The target is the ubiquitin-like modifier HUB1.

Target sequence: MQLWIYKAAMIEIVCNDRLGKKVRVKCNPDDTIRDLKLLIAAQTGTKPEKIVLKKWYTVYKDHITLDDYEIHDGMNLEMYYQ

Starting antibody Fv, numbered sequentially along each chain: VH: QVQLVQSGAEVKKPGSSVKVSCKASGGSISVLPVSWVRQAPGQGLEWMGWIKKLDDKTNYAQKFQGRVIITADESSNTAYMELNSLKSEDTAVYYCAKPSGIPVRIGGEDDYEQGLIWGQGTMVTVSS VL: DIVLTQTPLSLPVSLGDQASISCRSSQSLLDSDGDNDLHWYLQKPGQSPKLLIYKASNRASGVPDRFSGSGSGTDFTLKISRVEAEDLGVYFCSQTDDDIRLTFGAGTKLELK

Here is the predicted structure of the unmutated complex.
């Protein structure tokens, strides 16, 4: 019975590099940017410390949650490798 | 939805100061930059400055440097703009604005972009 | 500092007309990521500005497809294919630089003849 009320409100984030590659990641809104980078790294085989995520003029910091940055389901983030 | 609610209209005398508040609901005032923009009657929009409370940084337009102080209080989720040494030409509507997730549709697919959301504006009238 | 010059400052139209508004920047608005950081807003009387077009050509949510933006570098255009009464008001271009400083054009008043 409790499983009906714990269905996770997961979101899907689309991370775009500047060469047109898209990485789609399912995550939780209370994940940190570091957690998101870890998921991207696992999916792409890159190192998480090489990943920079940003949107508009905000470069996302590792310790802040997706919720705090107001990152929503279906949002496209800009992804760079350093 | 994130909303920005500003303090009420003010009437001030020349030489005094005004402090306008901008309270966020449904989102954080501290994580993304908050700008202040004013509009004199019948005139265009004029950027005054921003605060990035997370970074403890401010940036002021040259025209307002030395007269404007932009602050934010994380515990009340409120940003403030104080303008000192008021003159009649400071009569304007003052807006706060911050980035927020704006739903968009690109190529037939739903998406989100960080666009500016604006407070309702605060009329400040400076008259003798 | 970046200067945005809008033309015309006043644009009288009849409903159903096409309208075209120009914004010229004193410096290129093409950022290091290849995006043009030029945005268009509509301000209706008594209201705060509302985003129409971001990054030169992308429509914000709920913006009808009769609005289109184009241009790159220093020259940008907003077009309205068939003006409706709800489109009347003042249109501003704006830019955001690498320090997140905002600049606005002087505005173009779209008004009935």
């Amino acid at each position: 019975m409790q499983l009906w009320i714990y269905k996770a409100a997961m979101i899907e984030i689309v991370c775009n590099d500047r060469l047109g590659k898209k990485v789609r990641v399912k995550c939780n809104p209370d994940d940190t940017i570091r957690d998101l980078k870890l998921l991207i790294a696992a999916q792409t085989g890159t190192k998480p410390e090489k990943i920079v995520l940003k949107k508009w003029y905000t470069v996302y910091k590792d310790h802040i949650t997706l919720d705090d940055y107001e990152i929503h389901d279906g949002m496209n983030l800009e992804m760079y490798y350093q | 939805q994130v909303q920005l609610v500003q303090s009420g209209a003010e009437v001030k005398k020349p030489g005094s100061s005004v402090k306008v508040s901008c309270k966020a609901s449904g989102g954080s005032i501290s994580v993304l930059p908050v700008s202040w923009v004013r509009q004199a009657p019948g005139q265009g929009l004029e950027w005054m400055g921003w605060i990035k409370k997370l970074d403890d940084k401010t940036n002021y337009a040259q025209k307002f440097q030395g007269r404007v102080i932009i602050t934010a209080d994380e515990s009340s989720n409120t940003a403030y703009m104080e303008l000192n040494s008021l003159k009649s030409e400071d009569t304007a509507v003052y807006y706060c604005a911050k980035p927020s997730g704006i739903p968009v549709r690109i190529g037939g697919e739903d998406d989100y972009e960080q666009g500016l959301i604006w407070g309702q504006g605060t009329m400040v009238t400076v008259s003798s | 500092d970046i200067v945005l010059t809008q033309t015309p400052l006043s644009l009288p139209v009849s409903l159903g007309d096409q309208a075209s508004i120009s914004c010229r920047s004193s410096q290129s608005l093409l950022d290091s990521d290849g995006d043009n950081d030029l945005h268009w807003y509509l301000q209706k009387p008594g209201q705060s500005p509302k985003l129409l077009i971001y990054k030169a050509s992308n429509r914000a949510s709920g913006v009808p497809d009769r609005f289109s933006g184009s241009g790159s570098g220093t020259d940008f255009t907003l077009k309205i294919s068939r003006v409706e009464a709800e489109d009347l008001g003042v249109y501003f271009c704006s830019q955001t630089d690498d320090d997140i400083r905002l600049t606005f054009g002087a505005g173009t008043k779209l008004e009935l003849k």

Every structure and binding outcome described here is a computed prediction rather than a measurement.

## Trial 1: VL K55 and T96

Two changes are made to the binder, VL K55->N and VL T96->E, and the predicted outcome is a steep decline in binding. In the starting design, VL K55 forms a salt bridge with target E78, and VL T96 rests against target Y57. The variant cannot be placed reliably on HUB1, so its contacts are unknown. Removing a positive charge and adding a negative one may be costly beside this acidic and aromatic surface.

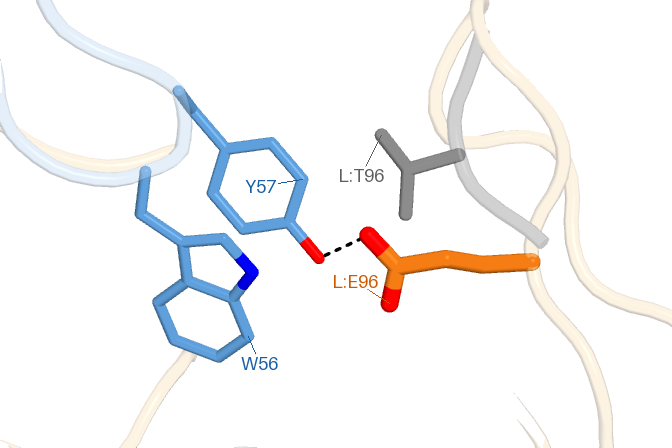
VL T96->E beside target W56 and Y57, with the old side chain in gray, the new one in orange and target residues in blue. These views use one predicted model apiece and draw its polar contacts as dashes; the text follows the consensus of the predictions, so the two can differ.

## Trial 2: VL D37 and D98

The variant carrying VL D37->I and VL D98->W is expected to bind far less avidly than the starting design. VL D37, in CDR-L1, originally lies against target Y57, whereas VL D98, in CDR-L3, has no stable partner. No dependable complex emerges after the change. The bulkier hydrophobic side chains may fit poorly here, but neither can be blamed individually.

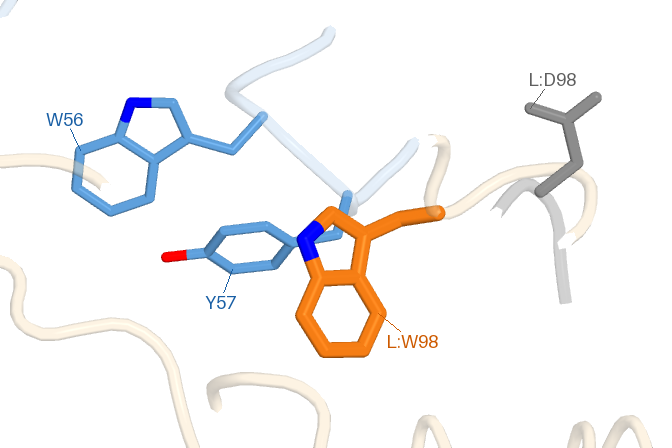
VL D98->W, shown with target W56 and Y57.

## Trial 3: VH L116

VH L116->F is predicted to be favorable for binding, and it is carried forward. Neither leucine nor phenylalanine at this CDR-H3 position touches the target consistently. Elsewhere, VH Y112 gains packing against target W56, while VH L32 leaves target T58 and hydrogen bonds to target E70 and Y80 disappear. The ring may help by adjusting the loop's shape, although the contacts offer no direct explanation.

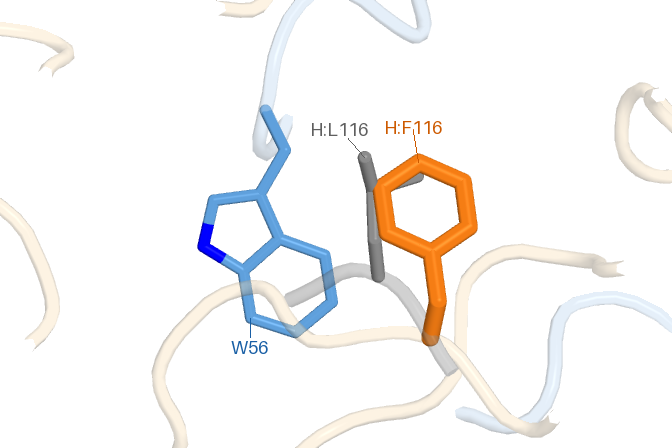
VH L116->F, shown with target W56.

## Trial 4: VH Q114 and VL T96

Relative to the best design so far, VH Q114->Y with VL T96->Y seems to leave predicted complex formation essentially unaffected. VH Q114 packs against target W56. Its replacement also reaches target K55, Y60 and M75, and hydrogen-bonds to Y60 and the Y69 backbone. VL Y96 engages target Y57 more closely than threonine does. The binder shifts, however, and VH E109 loses a salt bridge with target R24. Gains and losses may cancel, and neither mutation is kept.

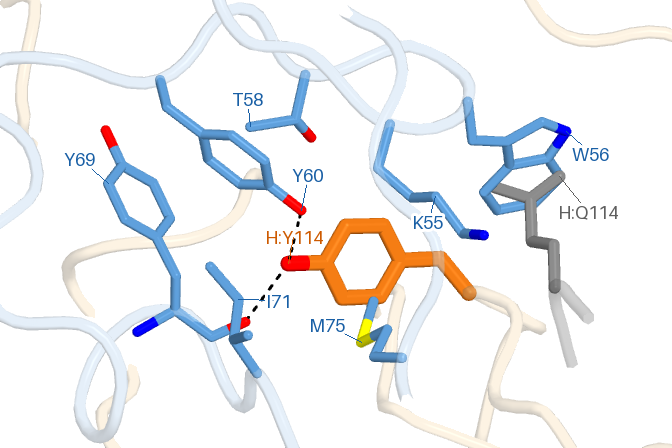
VH Q114->Y among target K55, W56, T58, Y60, Y69, I71 and M75.

## Trial 5: VH L32 and E113

Together, VH L32->I and VH E113->D severely compromise predicted affinity. In CDR-H1, the leucine lightly brushes target T58, Y69 and E70, whereas isoleucine settles on Y69, and neighboring VH V31 loses target D68. Either acid at VH 113 only grazes target W56, from which VH Y112 now separates. Branching nearer the backbone or shortening the acid may disturb these loops, though the contacts scarcely account for so large a loss.

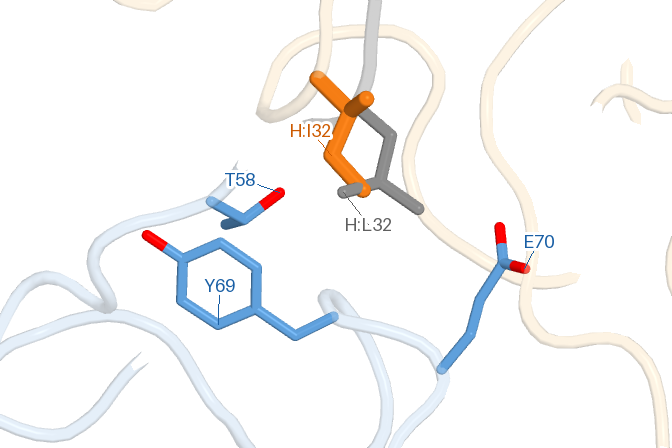
VH L32->I beside target T58, Y69 and E70.

## Trial 6: VH D111 and E113

For VH D111->H with VH E113->Y, the computed verdict is worsened binding. VH D111 forms a salt bridge with target K55 and hydrogen-bonds to target N76, while histidine merely skims target D73 and G74. Tyrosine at VH 113 remains as marginal to target W56 as glutamate. The binder also shifts, losing contacts with target R24 and W56, so the decline may reflect a broader rearrangement caused by either mutation.

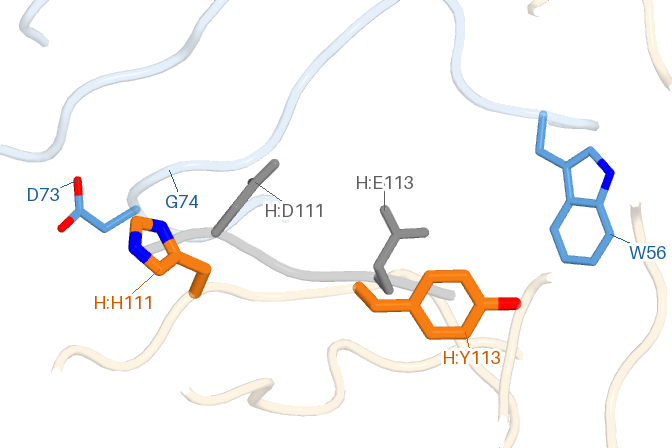
VH D111->H and VH E113->Y with target W56, D73 and G74, the old binder superimposed on the new pose.

## Trial 7: VH Q114 and VL D98

The binder receives VH Q114->F and VL D98->E, and the expected outcome is no appreciable change in binding. Phenylalanine keeps the glutamine's contact with target W56 and adds Y57, while the longer acid at VL 98 largely withdraws from Y57. As in trial 4, an aromatic residue at VH 114 broadens the contact without an evident net benefit. The pair is not retained.

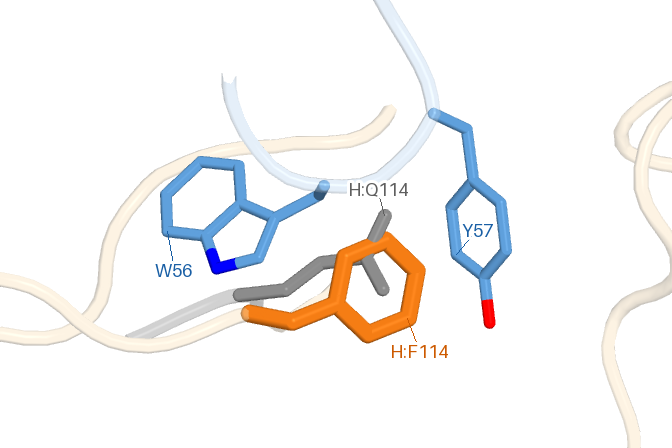
VH Q114->F beside target W56 and Y57.

## Trial 8: VH E109 and VL D97

The variant with VH E109->P and VL D97->S is predicted to bind less avidly than the best design so far. Proline removes the salt bridge to target R24, and serine gives up a faint contact with target Y57. The pose moves, and VH D111 loses its salt bridge with target K55 and much of its hold on N76. Proline may restrict CDR-H3 unhelpfully, but its effect is not isolated.

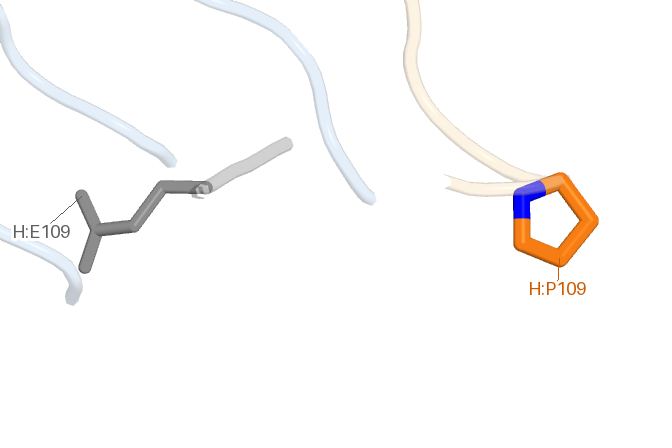
VH E109->P, with the old binder superimposed on the new pose and no target residue near enough to draw.

## Trial 9: VH V31 and G101

VH V31->L combined with VH G101->V is predicted to be strongly unfavorable. VH V31 sits against target I64, D68 and Y69, while VH G101 only brushes target W56. The variant has no trustworthy binding geometry, leaving the cause uncertain. Leucine may be too long for the patch that valine occupies, or a purely nonpolar side chain may be unsuitable at VH 101.

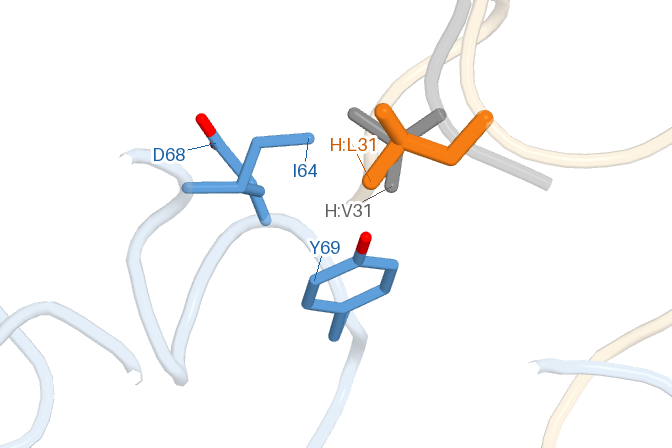
VH V31->L, shown with target I64, D68 and Y69.

## Trial 10: VH P99 and G101

Relative to the best design so far, VH P99->L with VH G101->T seems to favor complex formation in the model, and both are carried forward. The original CDR-H3 residues hardly reach HUB1. Leucine now packs against target W56, while threonine lies against target E70, H72 and M75, hydrogen-bonding to E70 through its own backbone and also bonding to the E70 backbone.

These additions apparently outweigh the loss of salt bridges to target R24 and K55. Leucine offers a nonpolar surface to an indole ring, and threonine combines compact packing with a hydroxyl group, so either could contribute.

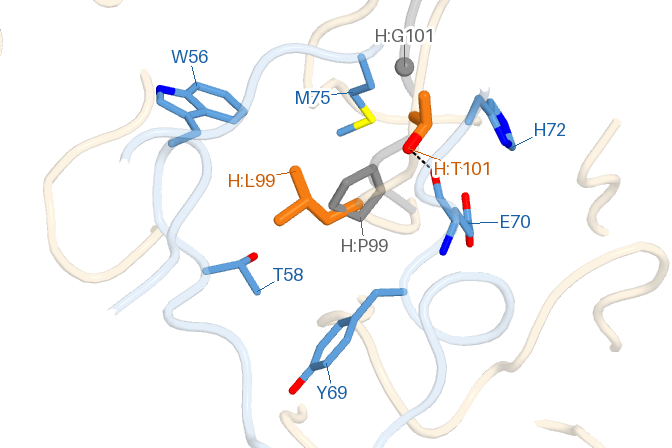
VH G101->T and VH P99->L among target W56, T58, Y69, E70, H72 and M75.

## Trial 11: VH L32

The VH L32->H mutation compromises predicted affinity. Leucine at this stage packs against target T58 and Y69. Histidine retains T58 but exchanges the Y69 packing for a hydrogen bond to that residue's backbone, and CDR-H3 loses hydrogen bonds to target T58, E70 and N76. Taken with trial 5, this suggests that the site prefers both the shape and the nonpolar character of leucine.

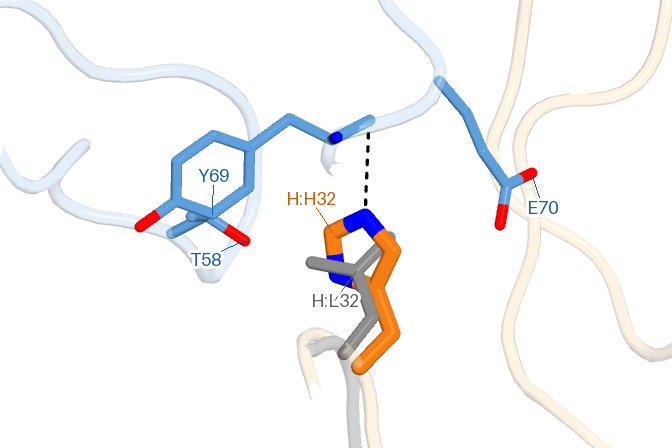
VH L32->H beside target T58, Y69 and E70.

## Trial 12: VL Y54 and D98

For VL Y54->F with VL D98->E, the computed verdict is improved binding, and both mutations are kept. VL 54 is a framework position with no persistent target contact in either form. At VL 98, glutamate packs against target Y57, which aspartate only grazes. The extra methylene may supply the reach, but the same mutation accompanies a loosening of this contact in trial 7, so any benefit probably depends on its surroundings. An indirect framework effect is also possible.

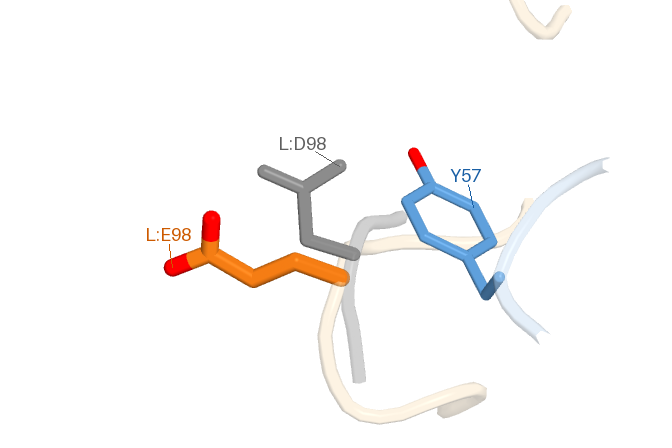
VL D98->E beside target Y57.

## Trial 13: VH S100 and VL D37

VH S100->Y and VL D37->L are introduced, and the predicted outcome is a decline in binding. The serine hydrogen-bonds to target E70 and the aspartate to target Y57. Tyrosine scarcely meets E70, and leucine offers Y57 only packing. VH L99 also loses target W56. Small polar side chains appear better suited to these sites, although the two effects cannot be separated.

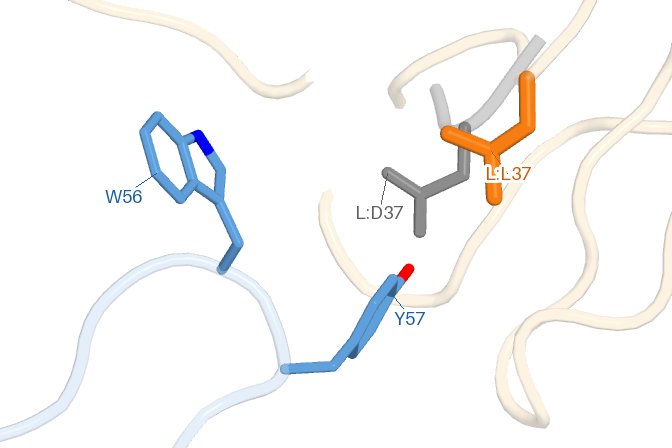
VL D37->L beside target W56 and Y57.

## Trial 14: VH L54 and D111

The variant with VH L54->D and VH D111->Y is expected to bind about as well as the best design so far. In CDR-H2, packing against target K61 and I64 gives way to a salt bridge with K61. At VH 111, a hydrogen bond to target N76 becomes a glancing contact. The new charge pair may compensate for what is lost, or both changes may matter little. Neither is adopted.

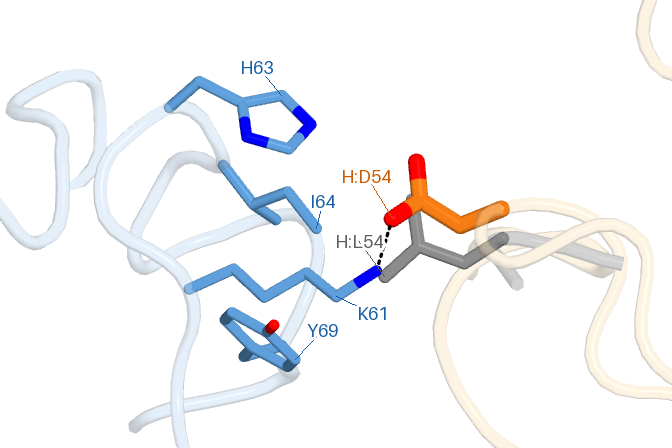
VH L54->D with target K61, H63, I64 and Y69.

## Trial 15: VH L54

VH L54->P is modelled as unfavorable for binding. Proline preserves the contact with target I64 but loses K61, and the salt bridge between VL D33 and target K54 also disappears. Leucine and aspartate each engage target K61, by packing and by charge respectively, so proline's failure to do so may matter. Its rigid backbone could also distort CDR-H2.

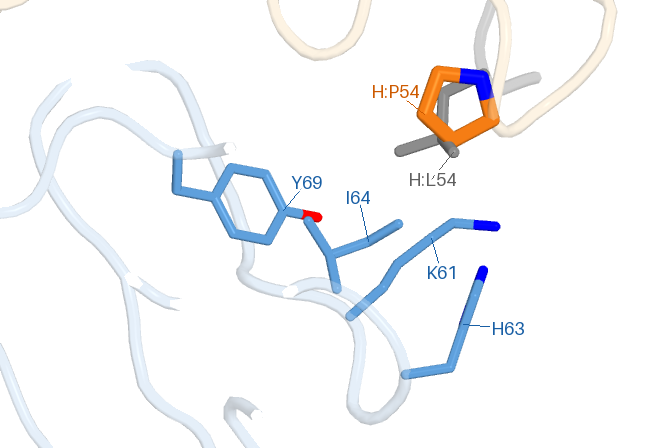
VH L54->P with target K61, H63, I64 and Y69.

## Trial 16: VH T101 and D111

Pairing VH T101->I with VH D111->Y compromises computed affinity. Isoleucine retains the hydrogen bond from its own backbone to target E70, but loses threonine's bond to the E70 backbone and its packing against target H72. Tyrosine again gives up the bond to target N76. Because that tyrosine is tolerated in trial 14, albeit with another partner, the missing threonine hydroxyl is the likelier cause.

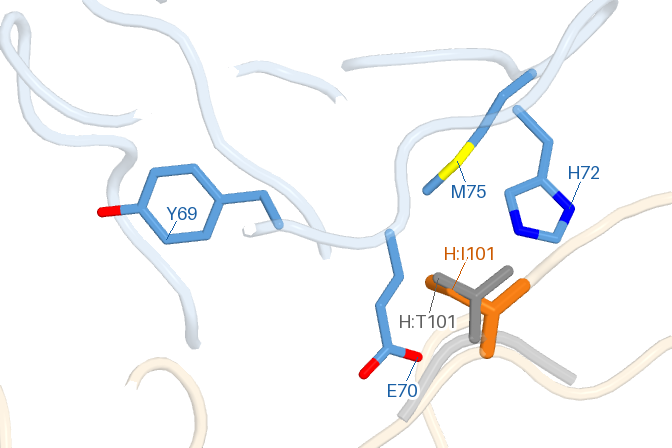
VH T101->I among target Y69, E70, H72 and M75.

## Trial 17: VH T101

Relative to the best design so far, VH T101->K is predicted to disfavor complex formation strongly. Despite its positive charge, lysine forms no salt bridge with target E70. It loses the bond to the E70 backbone and the packing against target H72 and M75, while VH L99, D111 and Y112 also lose contacts. A long, charged side chain probably cannot fit where threonine does and unsettles the surrounding loop.

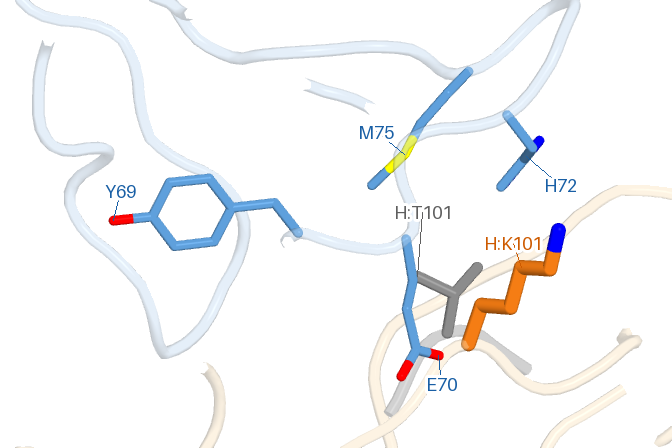
VH T101->K among target Y69, E70, H72 and M75.

## Trial 18: VH D111 and VL I100

For VH D111->Q with VL I100->L, the predicted verdict is improved binding, and both are retained. Glutamine makes only a slight approach to target N76, where aspartate forms a hydrogen bond, and leucine lies against target Y57 just as isoleucine does. These contacts do not explain the gain. Leucine may fit the ring better, or a neutral residue may be easier to accommodate in an acidic stretch of CDR-H3.

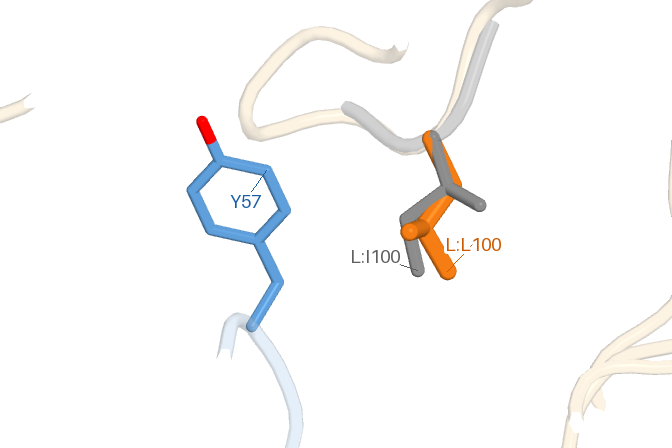
VL I100->L beside target Y57.

## What the predictions favor against HUB1

The best design overall comes from trial 18 and is predicted to bind far better than the start. It carries P99->L, G101->T, D111->Q and L116->F in VH, and Y54->F, D98->E and I100->L in VL.

Final sequence: VH: QVQLVQSGAEVKKPGSSVKVSCKASGGSISVLPVSWVRQAPGQGLEWMGWIKKLDDKTNYAQKFQGRVIITADESSNTAYMELNSLKSEDTAVYYCAKLSTIPVRIGGEDQYEQGFIWGQGTMVTVSS VL: DIVLTQTPLSLPVSLGDQASISCRSSQSLLDSDGDNDLHWYLQKPGQSPKLLIFKASNRASGVPDRFSGSGSGTDFTLKISRVEAEDLGVYFCSQTDEDLRLTFGAGTKLELK

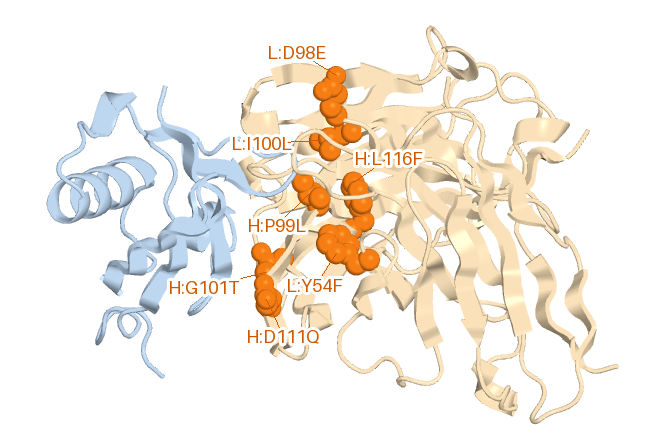
The whole final complex, with the target in pale blue, the binder in pale orange and side chains that differ from the start as orange spheres.

The predictions favor a binder that surrounds target W56 and Y57. In the final model, W56 is met by VH L99, Q114 and F116 and by VL D37, H39, K55 and T96, while VL E98 and L100 lie against Y57. This packing is accompanied by hydrogen bonds from VL D37, and both variants with a hydrophobic residue there fare worse, although each carries a second mutation.

Around target E70, H72 and M75, the favored arrangement has a positive charge at VH 98, small hydroxyl-bearing residues at VH 100 and 101, and the ring of VH Y112. Threonine at VH 101 has particularly good support. The patch formed by target I64 and Y69 suits the aliphatic VH V31, L32 and L54, while the acids VH D55, VH E113 and VL D33 pair with target K61, K55 and K54, respectively.

Single mutations argue against lysine at VH 101, histidine at VH 32 and proline at VH 54. Paired mutations suggest caution in enlarging VH V31 or S100, or in making VL 55 and 96 more negative. Aromatic residues at VH 114 add contacts without an evident gain in predicted affinity. Overall, the models favor close packing around the target's aromatic residues that leaves the neighboring polar interactions in place.